Researcher: The target is a bacterial RNA polymerase sigma factor 54 DNA-binding domain-containing protein: MVNKDGDEISTIEIKKTLKLIIESEDKAKPLSDIELSENLSNKGYKVARRTVSKYREQLDIPVARLRKELQ

The starting nanobody, numbered sequentially, is: EVQLVESGGGLVQPGGSLRLSCAASGFPFDKSAMSWVRQAPGKGLEWVADIMAIENRTYYVDSVKGRFTISRDNAKKSLYLQMNSLRAEDTAVYYCARNAFYREGSLYFHHRGQGTLVTVSS

Folding the sequences together gives this model.
């Protein structure tokens, strides 16, 4: 999902979308990085799992196991 | 008890417009991502649009971009879908859904309403 005129803007948009998806997730069963990649792809952001992991780390958001909350 | 009640469906000609409403109760609506999903006759569920709890950011499936607008009113606990320039392929039962997401290629949600039928027929 690279915009020829604004690669940094595309990255900012993807990171914001990633953050919003994580904020809306079921914390009893958080979304793994591959599942986050799937949800980004369905919103039109074709981002590989490794890139999701990189962006999540840059946002200081822990892996799914560490985001899980007991219900 | 969680309730999601859709309304506003009906029969419309191609090129026409409809506005769907969803009345929500029994959960913290203002903190929930909300979705419209639809099911065409004989087909599986398809995600149509999301509106997030934070910043009211919206996302649409490509086939409805520029034609449909999702919105919410947190004070009224209501979700809306304005559908313009309707096409025959938009014919479906439309469902209001709470926290829709994909897992392993399948669409899941915490809650879904009963649906409202939209028929676009020439």

Modeller: Every structure and effect on binding here is computed, not measured.

Researcher: The first trial changes methionine 52 to phenylalanine and tyrosine 59 to leucine in the binder's CDR2. The start has no reliably placed contacts. Could this weaken binding?

Modeller: Unlikely; predicted binding is far stronger, making this the baseline. Phe52 rests against target Leu20, Ile21 and Ser24, and Leu59 against target Lys43. Covering that largely hydrophobic helix patch may help, though neither substitution is isolated.

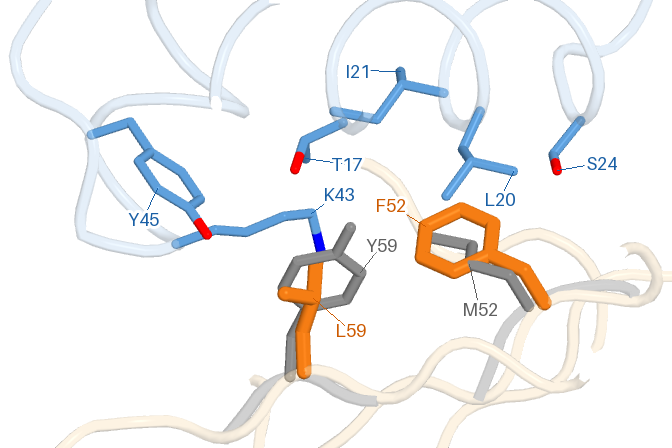
Methionine 52 to phenylalanine and tyrosine 59 to leucine (old gray, new orange), with target Leu20, Ile21 and Lys43 (blue). These views use one predicted model apiece and draw its polar contacts as dashes; a bond that most other predictions lack is treated as absent in the text.

Researcher: In CDR3, Tyr102 touches target Glu38, Asn39 and Asn42, while Glu104's backbone hydrogen-bonds to Glu38. Is tyrosine 102 to alanine with glutamate 104 to glutamine worth pursuing?

Modeller: No, modelled binding is far worse. Both backbone bonds survive, but position 102 loses target Asn42, suggesting the ring matters.

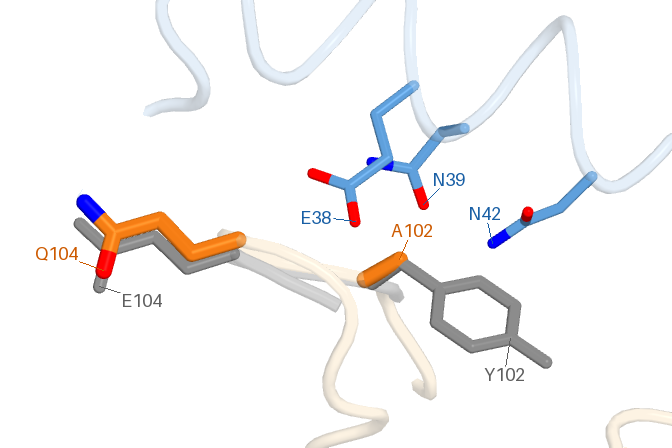
Tyrosine 102 to alanine and glutamate 104 to glutamine, with target Glu38, Asn39 and Asn42.

Researcher: Arg57 salt-bridges target Glu13, meets Thr17 and Leu20, and lies near Lys16; Leu59 touches target Lys43. Do arginine 57 to leucine and leucine 59 to tryptophan improve binding?

Modeller: No, predicted binding falls. Trp59 adds target Thr17 and Tyr45, but Leu57 makes no polar bonds, and binder Trp47 loses target Lys43, perhaps through crowding.

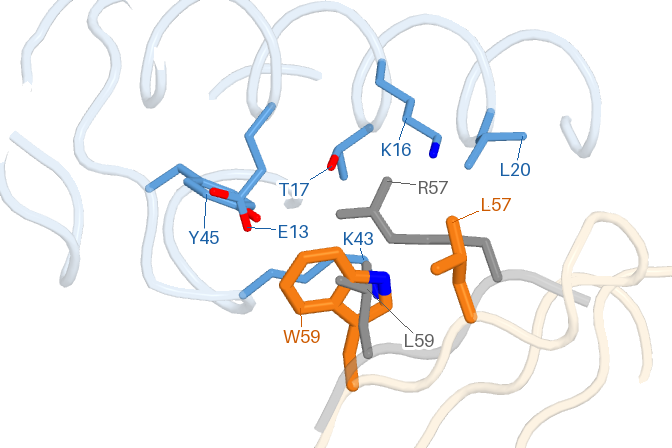
Arginine 57 to leucine and leucine 59 to tryptophan, with target Glu13, Thr17 and Lys43.

Researcher: Binder Asp50 salt-bridges that same target Lys43. Might aspartate 50 to asparagine with leucine 59 to glutamate bind more poorly?

Modeller: Yes, far poorer binding is expected. No reliable complex emerges; possibly the lysine needs both its charge partner and its nonpolar cover.

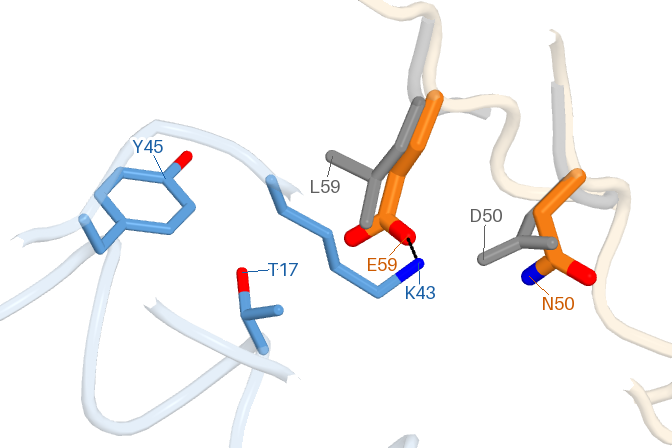
Aspartate 50 to asparagine and leucine 59 to glutamate, with target Lys43.

Researcher: Binder Ala100 has no steady contact, and Ser106 grazes target Glu38. Could alanine 100 to glycine and serine 106 to glutamate weaken the interaction?

Modeller: Yes, it is predicted to weaken. The contacts stay the same and don't explain why.

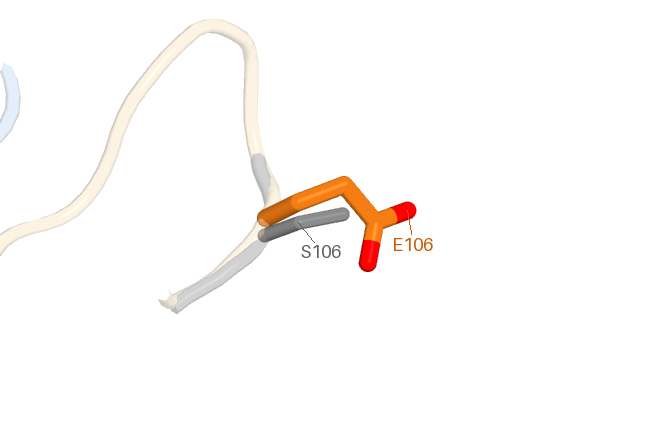
Serine 106 to glutamate, with no target residue close enough to draw.

Researcher: Glu55 salt-bridges target Lys16, and Tyr102 lies against target Glu38 and Asn42. Is glutamate 55 to lysine with tyrosine 102 to glutamate worthwhile?

Modeller: No, computed binding is far worse, with no dependable arrangement. Both substitutions could bring like charges together.

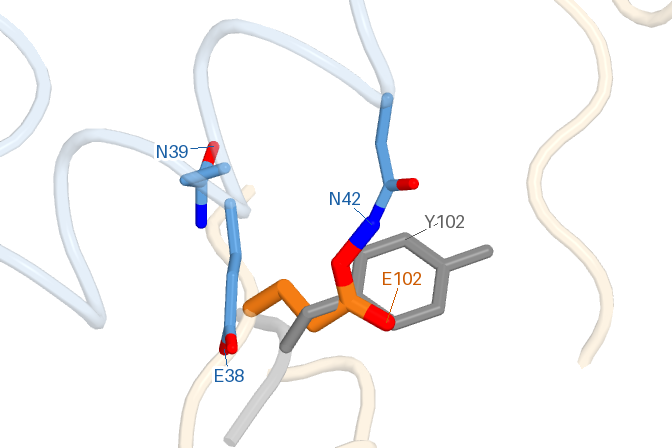
Tyrosine 102 to glutamate, with target Glu38 and Asn42.

Researcher: Asn99 hydrogen-bonds to target Ser24's backbone, and Glu104 to target Glu38. Do asparagine 99 to histidine and glutamate 104 to aspartate help?

Modeller: No, predicted binding is about the same, so the baseline stays. His99 touches target Ile21 and Ser24, perhaps offsetting the lost bond, and Asp104 keeps its backbone bond.

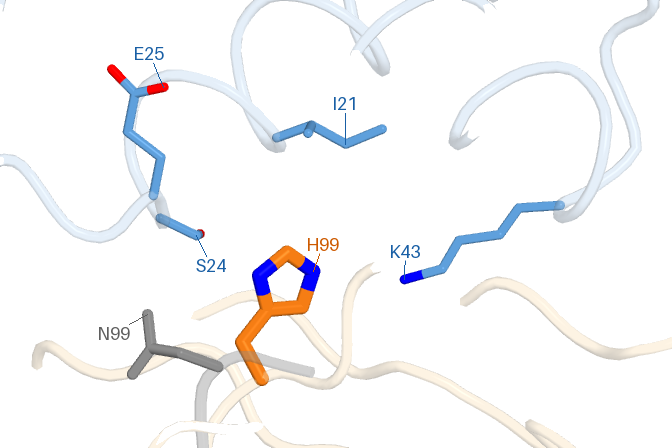
Asparagine 99 to histidine, with target Ile21 and Ser24.

Researcher: Arg57 still pairs with target Glu13 near Lys16, and Ser106 grazes target Glu38. Might arginine 57 to asparagine with serine 106 to lysine bind more poorly?

Modeller: No, better binding is expected, and both enter the baseline. Asn57 hydrogen-bonds to target Lys16 and retains Leu20, plausibly relieving repulsion. Lys106 only brushes target Glu38, though its charge could contribute.

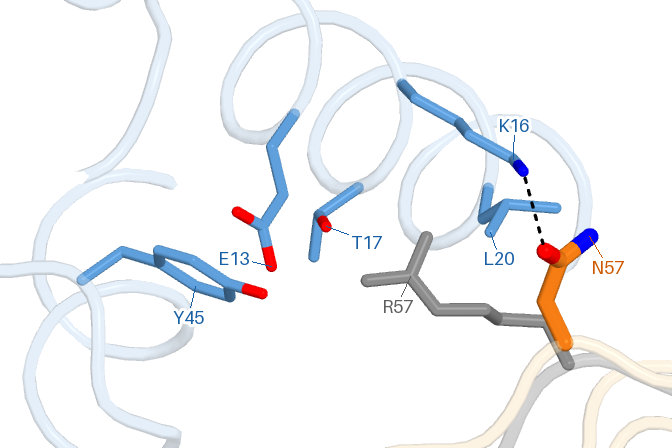
Arginine 57 to asparagine, with target Glu13, Lys16 and Leu20.

Researcher: Asn57 holds that bond, and Tyr102 now spans target Glu38, Asn39, Asn42 and Lys43. Could asparagine 57 to tyrosine and tyrosine 102 to threonine weaken binding?

Modeller: Yes, the predicted loss is large. Tyr57 touches target Lys16 without bonding, while Thr102 hydrogen-bonds to target Asn42 but covers less of the helix. Either loss may matter.

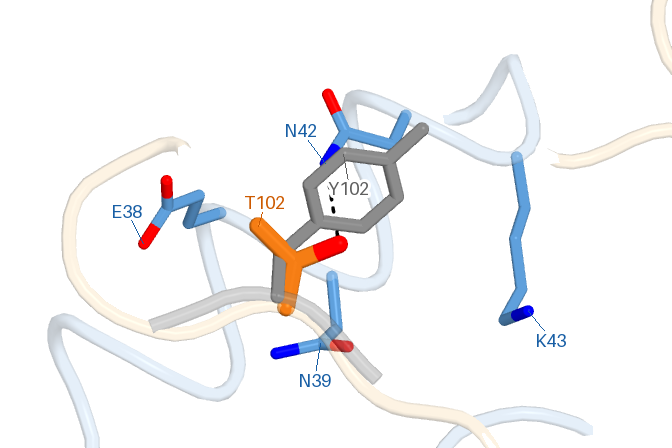
Tyrosine 102 to threonine, with target Glu38 and Asn42.

Researcher: Binder Glu55 now lacks steady contacts, and Leu59 sits against target Thr17 and Lys43. Is glutamate 55 to asparagine with leucine 59 to tyrosine worth pursuing?

Modeller: No, modelled binding drops sharply. Tyr59 gains contacts, including target Tyr45, but binder Ala100 loses a backbone bond to target Lys43. The bulkier ring may disturb CDR3, or the lost charge may matter.

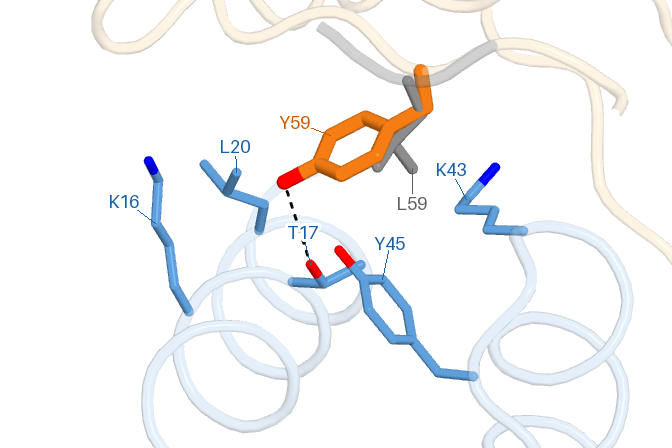
Leucine 59 to tyrosine, with target Thr17, Lys43 and Tyr45.

Researcher: Asp50 pairs with target Lys43, and Phe52 covers target Leu20, Ile21 and Ser24. Do aspartate 50 to asparagine and phenylalanine 52 to tyrosine improve binding?

Modeller: No, the prediction is far worse. The salt bridge disappears and Tyr52 loses target Ile21. Both Asn50 variants fare badly, suggesting the charge matters, though neither isolates it.

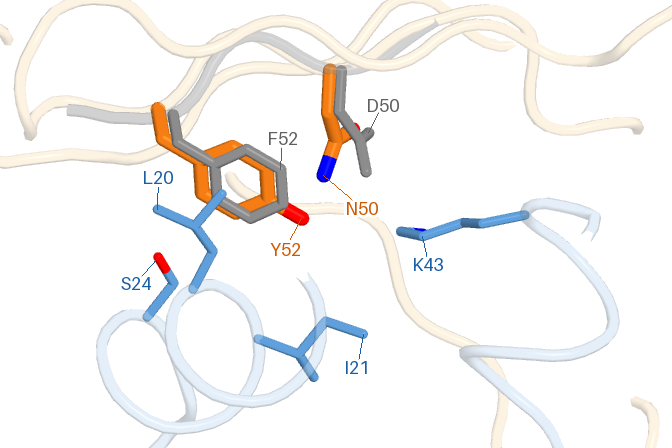
Aspartate 50 to asparagine and phenylalanine 52 to tyrosine, with target Ile21 and Lys43.

Researcher: Ala100's backbone bonds to target Lys43, and His110 skims target Asp26. Might alanine 100 to aspartate with histidine 110 to asparagine bind more poorly?

Modeller: Yes, much poorer binding is expected. Neither new residue holds a contact, and binder Asn99 and Arg103 lose interactions too, hinting that the loop shifts.

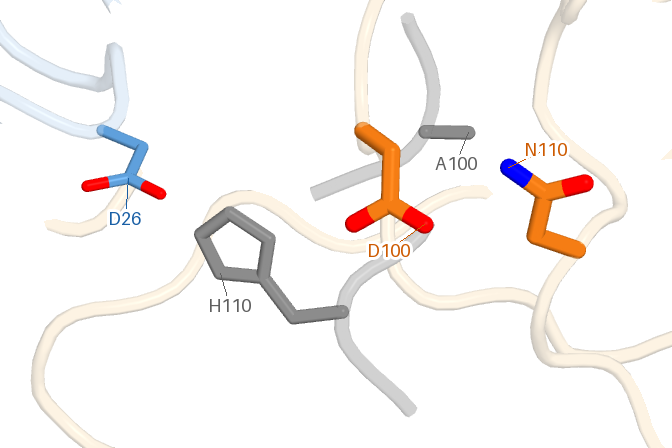
Alanine 100 to aspartate and histidine 110 to asparagine, with target Asp26.

Researcher: Ile54 touches target Glu23, and Phe101 scarcely reaches target Leu31, Asn39 and Lys43. Could isoleucine 54 to arginine and phenylalanine 101 to isoleucine weaken the interaction?

Modeller: Unlikely; it is predicted to strengthen, and both join the baseline. Arg54 salt-bridges target Glu23 and touches Leu20, while Ile101 settles against target Leu31 and Asn39. Charge pairing or closer fit could explain it.

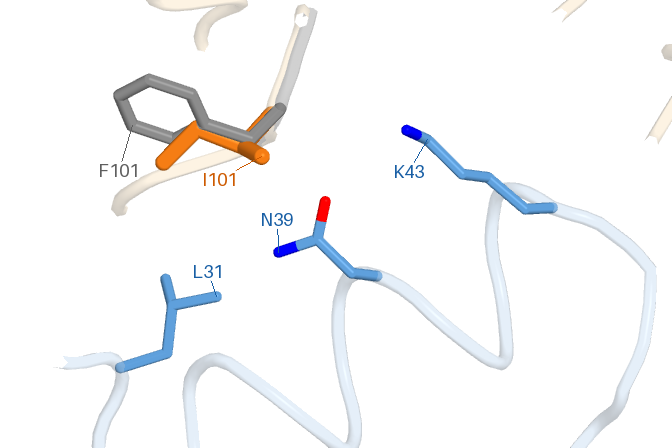
Phenylalanine 101 to isoleucine, with target Leu31 and Asn39.

Researcher: Arg54 has that salt bridge, and Glu104's backbone bonds to target Glu38. Is arginine 54 to isoleucine with glutamate 104 to glycine worthwhile?

Modeller: Not for binding, which is predicted to be similar; the baseline stays. Gly104 keeps its bond and the bridge goes, suggesting binder Ile101 supplies much of the previous gain.

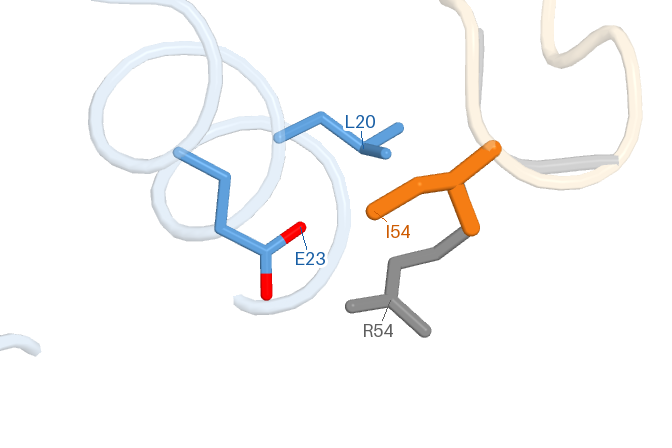
Arginine 54 to isoleucine, with target Leu20 and Glu23.

Researcher: Arg54 pairs with target Glu23, and Asn57 bonds to target Lys16. Do arginine 54 to histidine and asparagine 57 to phenylalanine help?

Modeller: No, computed binding is worse. Phe57 lies against target Lys16, Thr17 and Leu20, but both polar interactions vanish. Since the bridge seems dispensable, position 57 is the likelier cause.

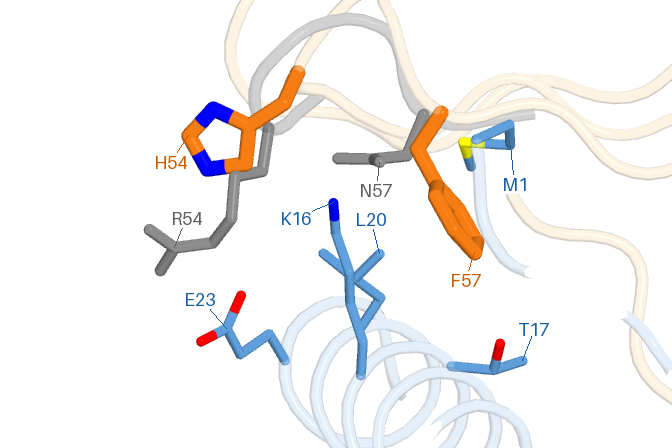
Arginine 54 to histidine and asparagine 57 to phenylalanine, with target Lys16, Leu20 and Glu23.

Researcher: Ile101 meets target Leu31 and Asn39, and Tyr102 spans target Glu38, Asn39, Asn42 and Lys43. Might isoleucine 101 to leucine with tyrosine 102 to serine bind more poorly?

Modeller: Yes, far poorer binding is expected. Leu101 keeps the same partners, whereas Ser102 hydrogen-bonds to target Asn42 but loses most packing, again implicating the ring.

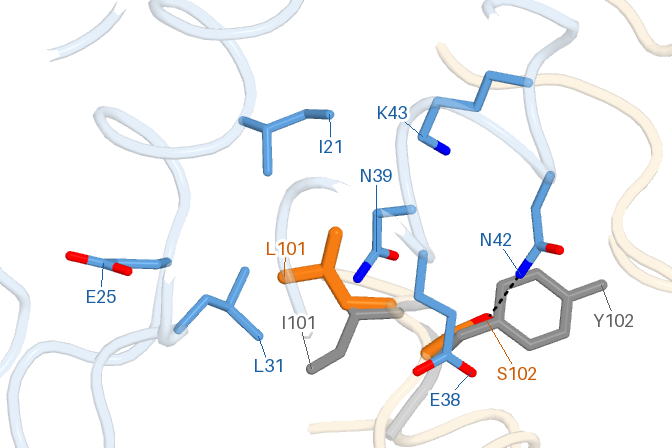
Isoleucine 101 to leucine and tyrosine 102 to serine, with target Leu31 and Asn42.

Researcher: Arg54 bridges to target Glu23, and Gly105's backbone bonds to target Glu38. Could arginine 54 to lysine and glycine 105 to serine weaken binding?

Modeller: Unlikely; modelled binding is similar, and the baseline stands. Both interactions persist, which probably explains it, although Lys54 approaches target Lys19.

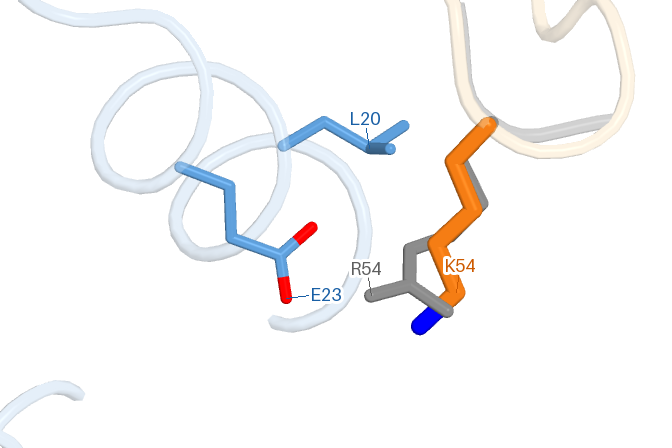
Arginine 54 to lysine, with target Leu20 and Glu23.

Researcher: Tyr102 and Gly105 both engage the target helix at Glu38. Is tyrosine 102 to glycine with glycine 105 to proline worth pursuing?

Modeller: No, predicted binding is far worse, without a trustworthy complex. Losing the ring probably hurts, and proline cannot donate a backbone hydrogen bond.

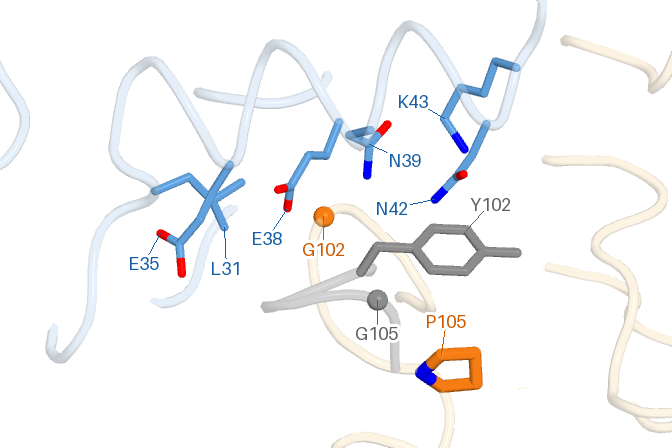
Tyrosine 102 to glycine and glycine 105 to proline, with target Glu38 and Asn42.

Researcher: Which design ranks best overall?

Modeller: The one carrying Phe52, Arg54, Asn57, Leu59, Ile101 and Lys106, predicted to bind far better than the start: EVQLVESGGGLVQPGGSLRLSCAASGFPFDKSAMSWVRQAPGKGLEWVADIFARENNTLYVDSVKGRFTISRDNAKKSLYLQMNSLRAEDTAVYYCARNAIYREGKLYFHHRGQGTLVTVSS

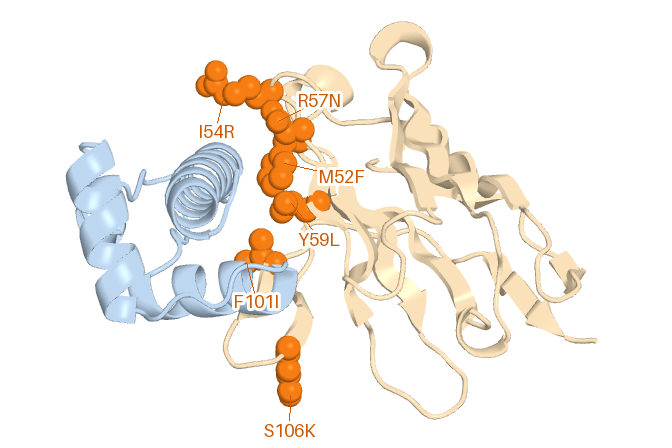
The final complex, target pale blue and binder pale orange, with side chains differing from the start as orange spheres.

Researcher: What does this target want from a binder?

Modeller: Substitutions come in pairs, so individual roles are inferred. The predictions favor hydrophobic Phe52 on target Leu20 and Ile21, aliphatic Ile101 on target Leu31, and aromatic Tyr102 along the target's Glu38 to Lys43 stretch. They favor surrounding target Lys43 with the binder's acidic Asp50, nonpolar Trp47 and Leu59, and Ala100's backbone, and offering target Lys16 a neutral hydrogen-bond partner, Asn57. Binder positions 54 and 104 look tolerant.

They disfavor shrinking Tyr102, neutralizing Asp50, replacing Ala100 with glycine or aspartate, and putting aromatic rings at binder positions 57 or 59, even where those add contacts.